# Fitting a nanobody to an AraC-type domain

A phenylalanine sits on a strand of the target, an AraC-type arabinose-binding/dimerisation domain-containing protein from bacteria. Around it lie a tyrosine, an isoleucine and several charged side chains, and this is the surface our nanobody faces. Nothing here was tested at the bench: all structures and effects on binding come from a model.

Target sequence: MQTASIFQNVTFQDKKPKMDLLLETNGSKEYRLAFAEGQYLKEHTTAASIIVEIVEGNIDFGVNGSKISLTKGMLVTLEPNVPHDLFAITQSIVRLSIHKKD

Starting nanobody: QVQLQESGGGLVQAGGSLRLSCAASGNPFSGYFMGWYRQAPGKEREFVAAIRGTGRIHYADSVKGRFTISRDNAKNTVYLQMNSLKPEDTAVYYCASVGNEYWGQGTQVTVSS

Structure prediction before any mutation:
Amino acid sequence: MQTASIFQNVTFQDKKPKMDLLLETNGSKEYRLAFAEGQYLKEHTTAASIIVEIVEGNIDFGVNGSKISLTKGMLVTLEPNVPHDLFAITQSIVRLSIHKKD
Amino acid sequence: QVQLQESGGGLVQAGGSLRLSCAASGNPFSGYFMGWYRQAPGKEREFVAAIRGTGRIHYADSVKGRFTISRDNAKNTVYLQMNSLKPEDTAVYYCASVGNEYWGQGTQVTVSS
């Protein structure tokens, strides 16, 4: 049994959100993204299926020209190679689950 | 390549107003947001306001209702209208193309009590 805390040892950096690996299993990597208010993770793709969960805060989430405000407890899934971006409306903590295959 | 130049800073008394301008060359919305950030001496840079290329706007709680971000696409310029200024608003204000690493040199705003 592996455990991690999404809230312990959270740090922020000046310009970019801080990405930390919390847990890794045979099926997934579980990351924390710590956004200071106004930080932006610019449009990118991931070669795997992902789940994005807003653990705290408020994120303007962009995908294929659509924009969605996501708040605490909301989740979104993306298929591989779908472009997306994240802007932190408030200081936010985001959990990112990346599926390991294909 | 984006180049950003702020203007409109200065000295103003508390309760007064200033309008900052950020003139851009190139495609300032290539990072999807243009924003204003500020940094007071001895403090970390903090978010003030941002506007997405599609017009969506966000403000820091500390400035909501007092500051208004806008843009003029014909002039390739983003504005920050600052009303009801407080001494706590004293800082260097930076314009940025958020996510694309382009920042202006900053303009000083000083609010006296």
């Amino acid at each position: 049994m592996q455990t991690a805390s999404i809230f312990q040892n959270v740090t922020f950096q000046d310009k970019k959100p801080k990405m930390d690996l919390l847990l890794e299993t045979n099926g997934s990597k579980e990351y924390r993204l710590a956004f200071a208010e106004g930080q932006y993770l610019k449009e990118h793709t991931t070669a795997a299926s992902i789940i994005v969960e807003i653990v705290e805060g408020n994120i303007d989430f962009g995908v294929n020209g659509s924009k969605i405000s996501l708040t605490k407890g909301m989740l979104v899934t993306l298929e591989p190679n779908v472009p997306h971006d994240l802007f932190a409306i408030t200081q936010s903590i985001v959990r990112l689950s990346i599926h390991k295959k294909d | 390549q984006v180049q950003l130049q702020e203007s409109g800073g200065g000295l103003v008394q508390a309760g007064g107003s200033l309008r900052l301008s950020c003139a851009a060359s190139g495609n300032p919305f290539s990072g999807y947001f243009m924003g204003w950030y500020r940094q007071a001496p001895g403090k970390e840079r903090e978010f003030v306001a941002a506007i997405r290329g599609t017009g969506r706007i966000h403000y820091a709680d500390s400035v909501k209702g007092r500051f208004t971000i806008s843009r003029d696409n014909a002039k390739n310029t983003v504005y920050l209208q600052m009303n009801s200024l407080k001494p706590e608003d004293t800082a260097v204000y930076y314009c940025a193309s958020v996510g694309n690493e382009y920042w202006g040199q900053g303009t000083q705003v000083t609010v006296s009590s």

Residues are numbered sequentially along each chain, without an antibody numbering scheme. The phenylalanine is the target's Phe87, and at the start the binder's Phe33, Phe47, Ala50 and His58 all lie against it. The binder's Arg52 and Arg56 form salt bridges with the target's Asp60, and Arg52 also pairs with its Asp85. Each round makes one change to the binder and compares the result with the best design so far.

## The loops facing Tyr40

Round 1. The binder's Gly99, in CDR3, only grazes the target's Tyr40 and Lys42. What does G99L do?

Prediction: The variant scores far below the starting design, and the model cannot place it reliably on the target. Leucine may need more room than there is, or the loop may depend on a backbone shape that glycine adopts easily.

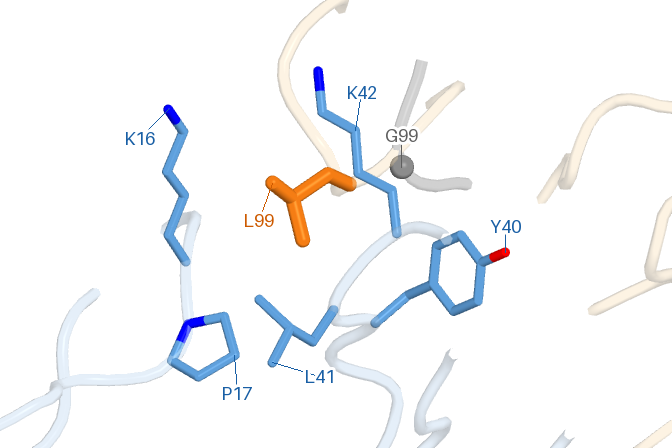
G99L near the target's Lys16, Tyr40 and Lys42, with the old side chain gray, the new one orange and target residues blue. Throughout, dashed lines are the polar contacts of just the one model drawn; the description keeps to bonds found in a majority of the models.

Round 2. How does G99F fare, with an aromatic ring replacing that glycine beside the target's Tyr40?

Prediction: Predicted binding is much weaker, and no dependable binding geometry emerges. Neighbouring rings can stack, but only if the loop can accommodate them, and this one may not.

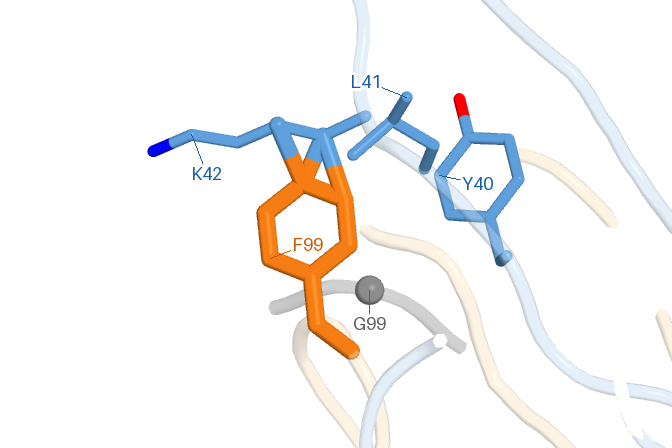
G99F with the target's Tyr40, Leu41 and Lys42.

Round 3. In CDR1, the binder's Phe33 rests against the target's Tyr40 and Phe87. What follows from F33P?

Prediction: The change is predicted to be deleterious and leaves the pose uncertain. Proline restricts the backbone and lacks the broad aromatic face that probably lets one side chain cover both target rings.

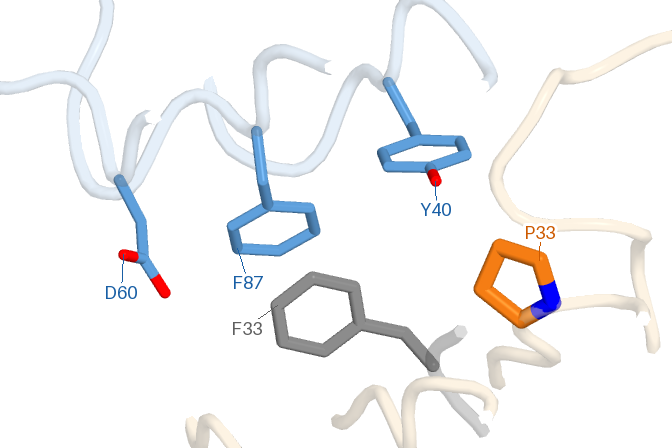
F33P with the target's Tyr40, Asp60 and Phe87.

Round 4. F33Y adds a hydroxyl to the ring that meets those two target residues. How does it compare?

Prediction: It scores about level with the starting design, which is retained. Tyr33 keeps both ring contacts and adds a hydrogen bond to the target's Asp60. However, the binder's Arg52 loses its salt bridge to Asp60, and its Tyr37 stops packing against the target's Gly38. The gain and the losses may cancel.

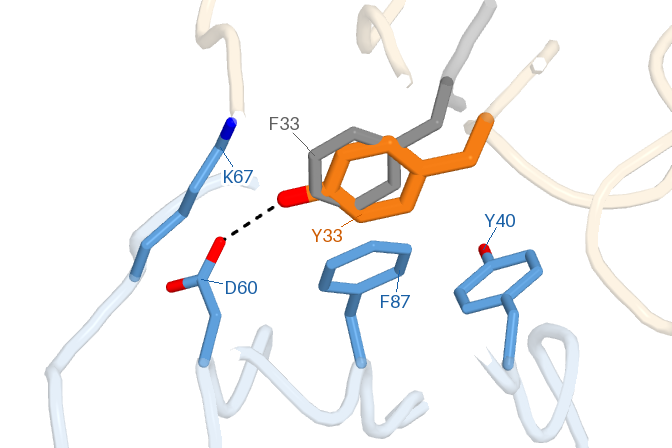
F33Y with the target's Tyr40, Asp60, Lys67 and Phe87.

## Across the three CDR loops

Round 5. The binder's His58, in CDR2, hydrogen-bonds to the target's Asp60 and lies against Asp60, Phe87 and Ile89. What is the effect of H58T?

Prediction: The design comes out behind in the prediction, without a well-defined pose. Threonine can also donate a hydrogen bond, but it is probably too short to cover the surface that the histidine ring spans.

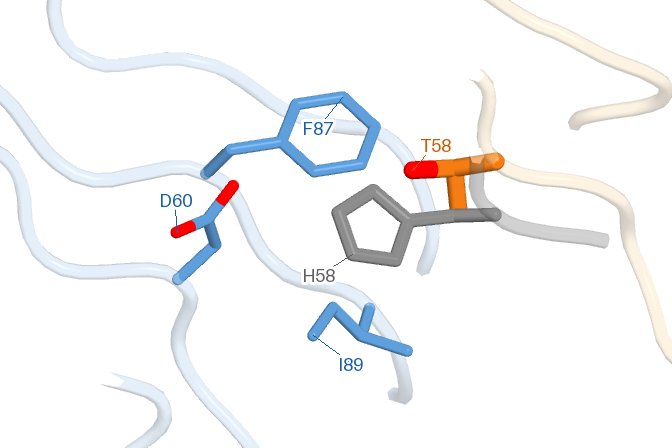
H58T with the target's Asp60, Phe87 and Ile89.

Round 6. The binder's Tyr32, in CDR1, has no consistent contact with the target. What happens with Y32R?

Prediction: This variant is less likely to bind, by the model, and its placement is unclear. The contacts do not explain the result, though Tyr32 might help shape the loop that presents Phe33.

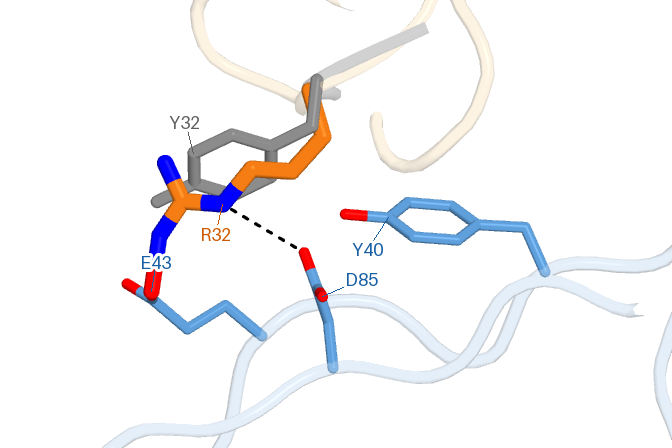
Y32R with the target's Tyr40, Glu43 and Asp85.

Round 7. Back at the binder's Gly99, in light contact with the target's Tyr40 and Lys42, what does G99Y bring?

Prediction: It scores below the starting design and has no trustworthy pose. The drop is smaller than with leucine or phenylalanine, for no evident reason, but the result again suggests that a large side chain fits poorly.

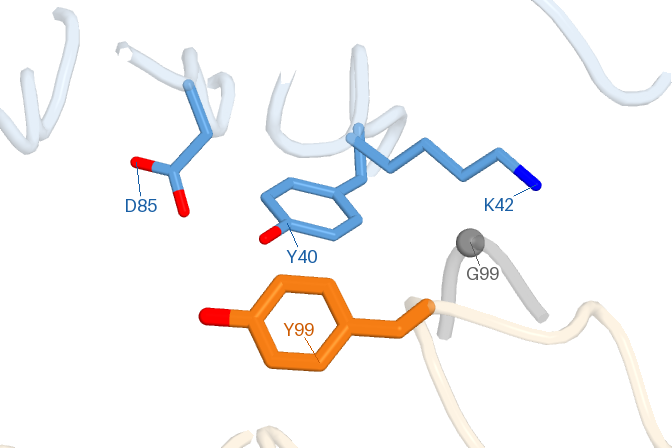
G99Y, laid onto the earlier design's pose, with the target's Tyr40, Lys42 and Asp85.

Round 8. G99I puts a side chain that branches next to the backbone in the same spot by the target's Tyr40 and Lys42. Where does it rank?

Prediction: It comes out far behind in the prediction, and the model settles on no clear complex. Such branching limits backbone angles, so isoleucine could both crowd the site and strain the loop.

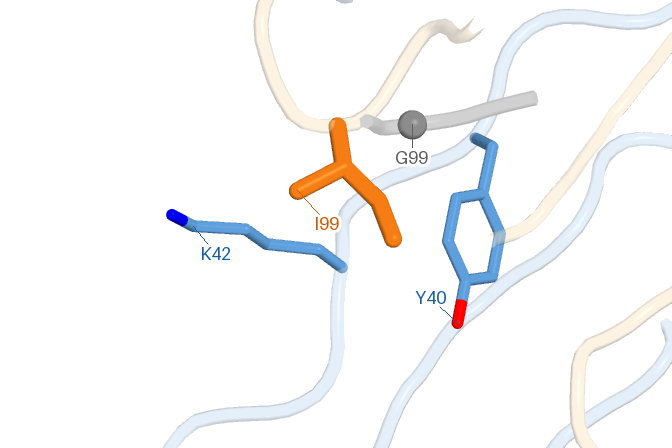
G99I with the target's Tyr40 and Lys42.

Round 9. Valine is one carbon smaller than isoleucine. What does G99V do at this lightly touching position?

Prediction: Predicted binding is again much weaker, with the pose unresolved. All five replacements lose to glycine, which suggests a need for minimal bulk or backbone freedom. The results cannot separate the two.

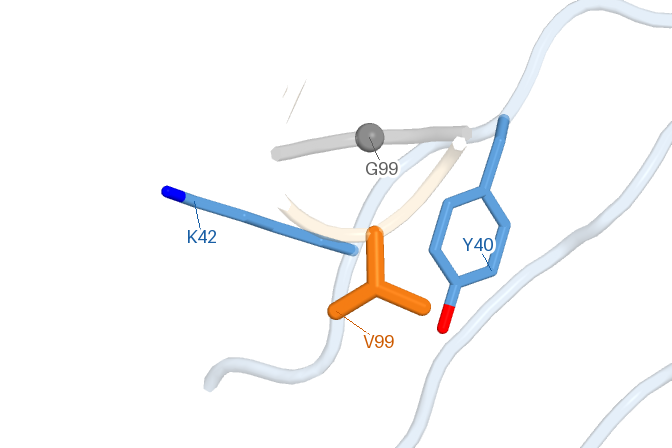
G99V, laid onto the earlier design's pose, with the target's Tyr40 and Lys42.

Round 10. F33L swaps the binder's ring against the target's Tyr40 and Phe87 for an aliphatic group. What is the result?

Prediction: The variant scores below the starting design and cannot be positioned with confidence. Leucine is hydrophobic too, so the flat shape of the ring probably matters as well as its greasiness.

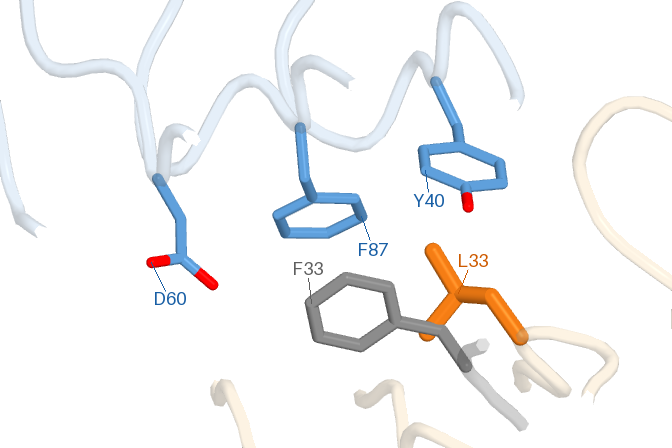
F33L with the target's Tyr40, Asp60 and Phe87.

Round 11. The binder's Arg52, in CDR2, forms salt bridges with the target's Asp60 and Asp85 while lying against the like-charged Lys67. How does R52S fare?

Prediction: The change is predicted to be deleterious, and the binding geometry becomes doubtful. Serine removes any repulsion from Lys67, but it has neither the charge nor the length to pair with the aspartates, which seems to matter more.

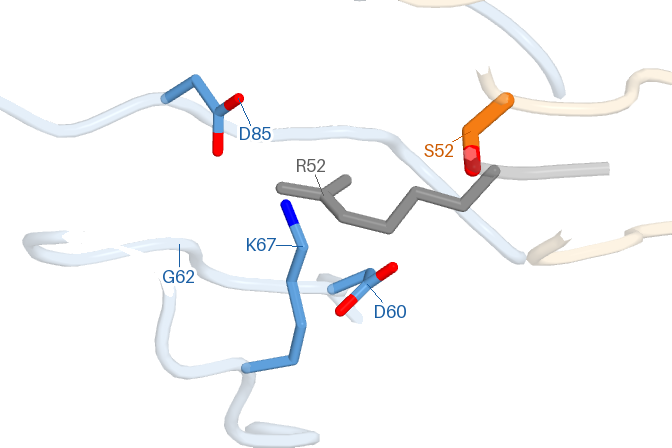
R52S with the target's Asp60, Gly62, Lys67 and Asp85.

Round 12. What does F33I do where the binder's phenylalanine meets the target's Tyr40 and Phe87?

Prediction: The design is much less likely to bind, by the model, and yields no reliable pose. Isoleucine lacks the ring, and its branching near the backbone may explain why it fares worse than leucine. Of the replacements here, only aromatic tyrosine matches phenylalanine.

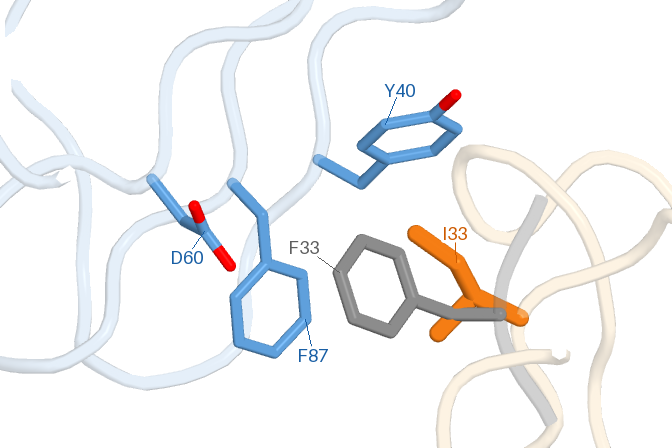
F33I with the target's Tyr40, Asp60 and Phe87.

## Either side of Phe87

Round 13. The binder's His58 touches the target's Asp60, Phe87 and Ile89, with a hydrogen bond to Asp60. What is the effect of H58Y?

Prediction: The variant scores above the starting design and becomes the best design so far. Tyr58 keeps the same partners and the hydrogen bond, and its larger, less polar ring may cover Phe87 and Ile89 more fully.

Contacts shift elsewhere too. The binder's Val98 now meets the target's Phe87, and its Asn100 lies against the target's Lys15 and hydrogen-bonds to that residue's backbone. The binder's Tyr37 and Ala50 lose their packing against Gly38 and Phe87 respectively, and its Arg52 loses the salt bridge to Asp60.

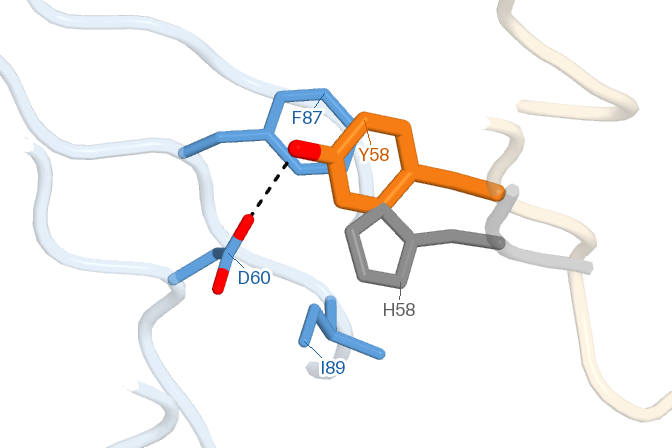
H58Y with the target's Asp60, Phe87 and Ile89.

Round 14. With Tyr58 in place, the binder's Val98, in CDR3, sits against the target's Tyr40 and Phe87. What follows from V98L?

Prediction: Predicted binding is much stronger, and the change is carried forward alongside H58Y. Leu98 meets the same two rings, and its longer reach probably fills the space beside them more snugly. The binder's Asn100 lets go of the target's Lys15, while its Trp103 now rests against Lys15 and its Glu101 gains a salt bridge to the target's Lys16. This rearrangement may contribute to the gain.

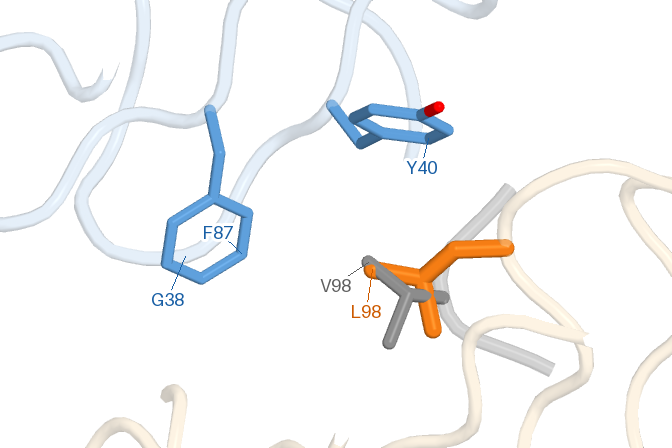
V98L with the target's Gly38, Tyr40 and Phe87.

## The CDR2 face

Round 15. In the design with Tyr58 and Leu98, the binder's Arg52 pairs with the target's Asp85 and lies along its Lys67. What does R52G do?

Prediction: It comes out far behind in the prediction, with no settled pose. Like serine, glycine gives up both the charge and the long side chain, and it may also loosen the loop.

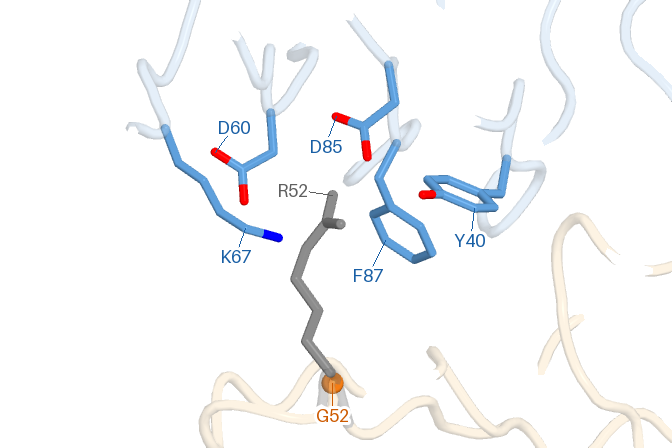
R52G with the target's Tyr40, Asp60, Lys67, Asp85 and Phe87.

Round 16. The binder's Tyr58 hydrogen-bonds to the target's Asp60 and covers Asp60, Phe87 and Ile89. How does Y58A compare?

Prediction: The variant scores far below the best design so far, and the model is unsure where it sits. A methyl group probably leaves bare most of the surface that the ring covered.

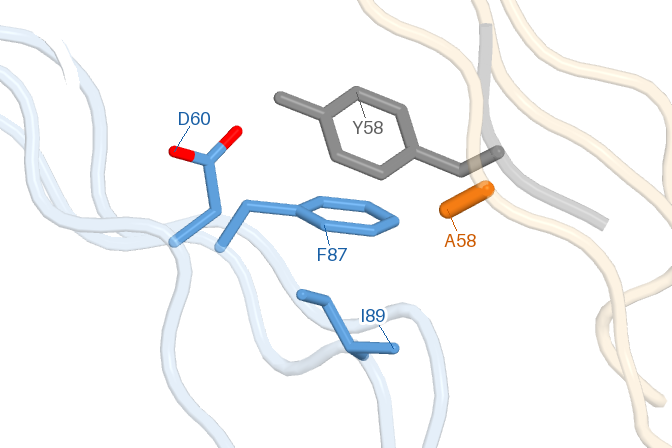
Y58A with the target's Asp60, Phe87 and Ile89.

Round 17. Y58D puts a carboxylate in place of the tyrosine facing those three target residues. What happens?

Prediction: The change is predicted to be strongly deleterious, and no convincing complex forms. Besides losing the ring, it would bring a negative charge close to the target's Asp60 and a hydrophobic patch, both likely to be poor neighbours.

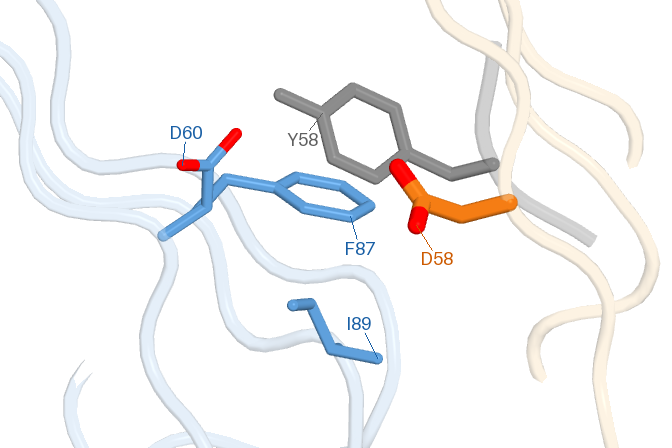
Y58D with the target's Asp60, Phe87 and Ile89.

Round 18. Y58F removes only the hydroxyl from the tyrosine that hydrogen-bonds to the target's Asp60. Where does it rank?

Prediction: The change is predicted to be roughly neutral, so Tyr58 stays. Phe58 keeps the packing against all three target residues but loses the hydrogen bond. The binder's Arg52 gains a salt bridge to Asp60 and a hydrogen bond to its backbone, which may compensate. Taken together, the variants at this position suggest that the ring matters more than the hydroxyl.

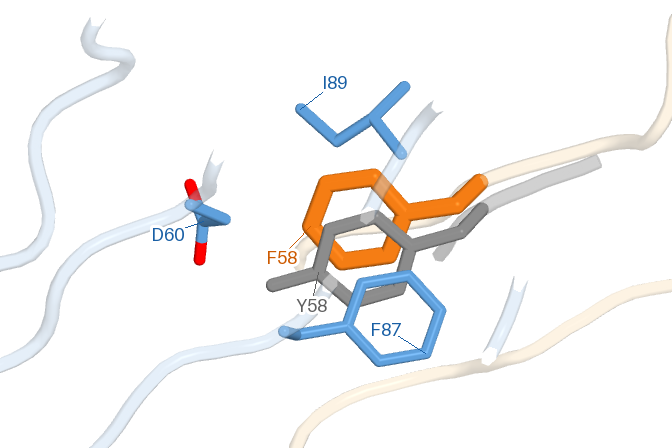
Y58F with the target's Asp60, Phe87 and Ile89.

Round 19. The binder's Ala50, in CDR2, touches the target's Phe87 in the best design so far. What is the effect of A50M?

Prediction: The variant is much less likely to bind, by the model. Met50 still meets Phe87, and the binder's Arg52 even gains a salt bridge to the target's Asp60, so the contacts do not account for the drop. Methionine may crowd the other side chains gathered around Phe87.

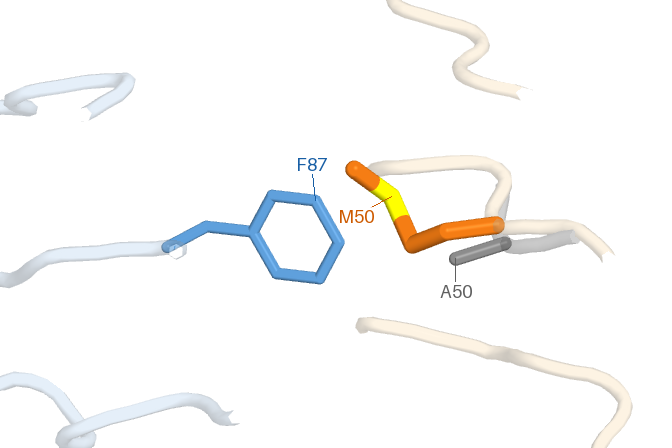
A50M with the target's Phe87.

## The whole interface

The best design overall carries H58Y and V98L. It scores far above the starting nanobody, and the model is confident in its interface.

Final nanobody: QVQLQESGGGLVQAGGSLRLSCAASGNPFSGYFMGWYRQAPGKEREFVAAIRGTGRIYYADSVKGRFTISRDNAKNTVYLQMNSLKPEDTAVYYCASLGNEYWGQGTQVTVSS

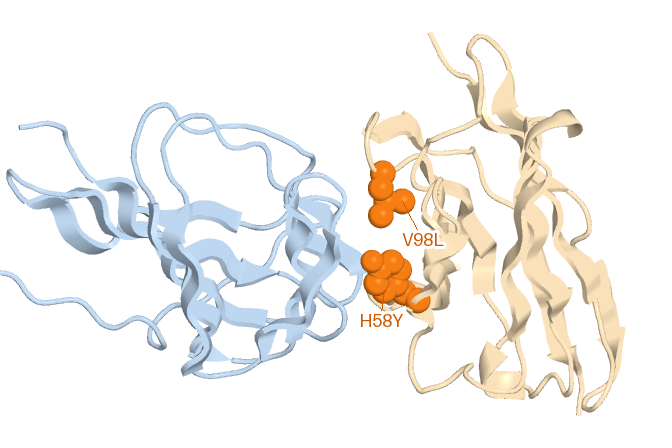
The final complex, with the target pale blue, the binder pale orange and the side chains that differ from the start shown as orange spheres.

Several binder framework residues take part in the modelled complex. Tyr37 hydrogen-bonds to the backbone of the target's Gly38, and Phe47 lies against its Glu37, Gly38 and Phe87. The binder's Arg45 pairs with the target's Asp14, although it is also near the like-charged Lys15. These binder positions were never varied, so their importance is untested.

Above all, the predictions favor close hydrophobic cover of the target's Tyr40, Phe87 and Ile89. On the binder, that means phenylalanine or tyrosine at both 33 and 58, and leucine in preference to valine at 98. At the charged edge, they favor keeping the binder's Arg52 opposite the target's Asp85. The binder's Arg56 and Glu101, also never varied, supply further salt bridges to the target's Asp60 and Lys16.

The predictions also favor leaving the binder's Gly99 and Ala50 small and keeping its Tyr32. They weigh against bulky side chains at 99, methionine at 50, arginine at 32, non-aromatic residues at 33, and short side chains at 52 or 58, including an acidic one at 58 facing the target's Asp60.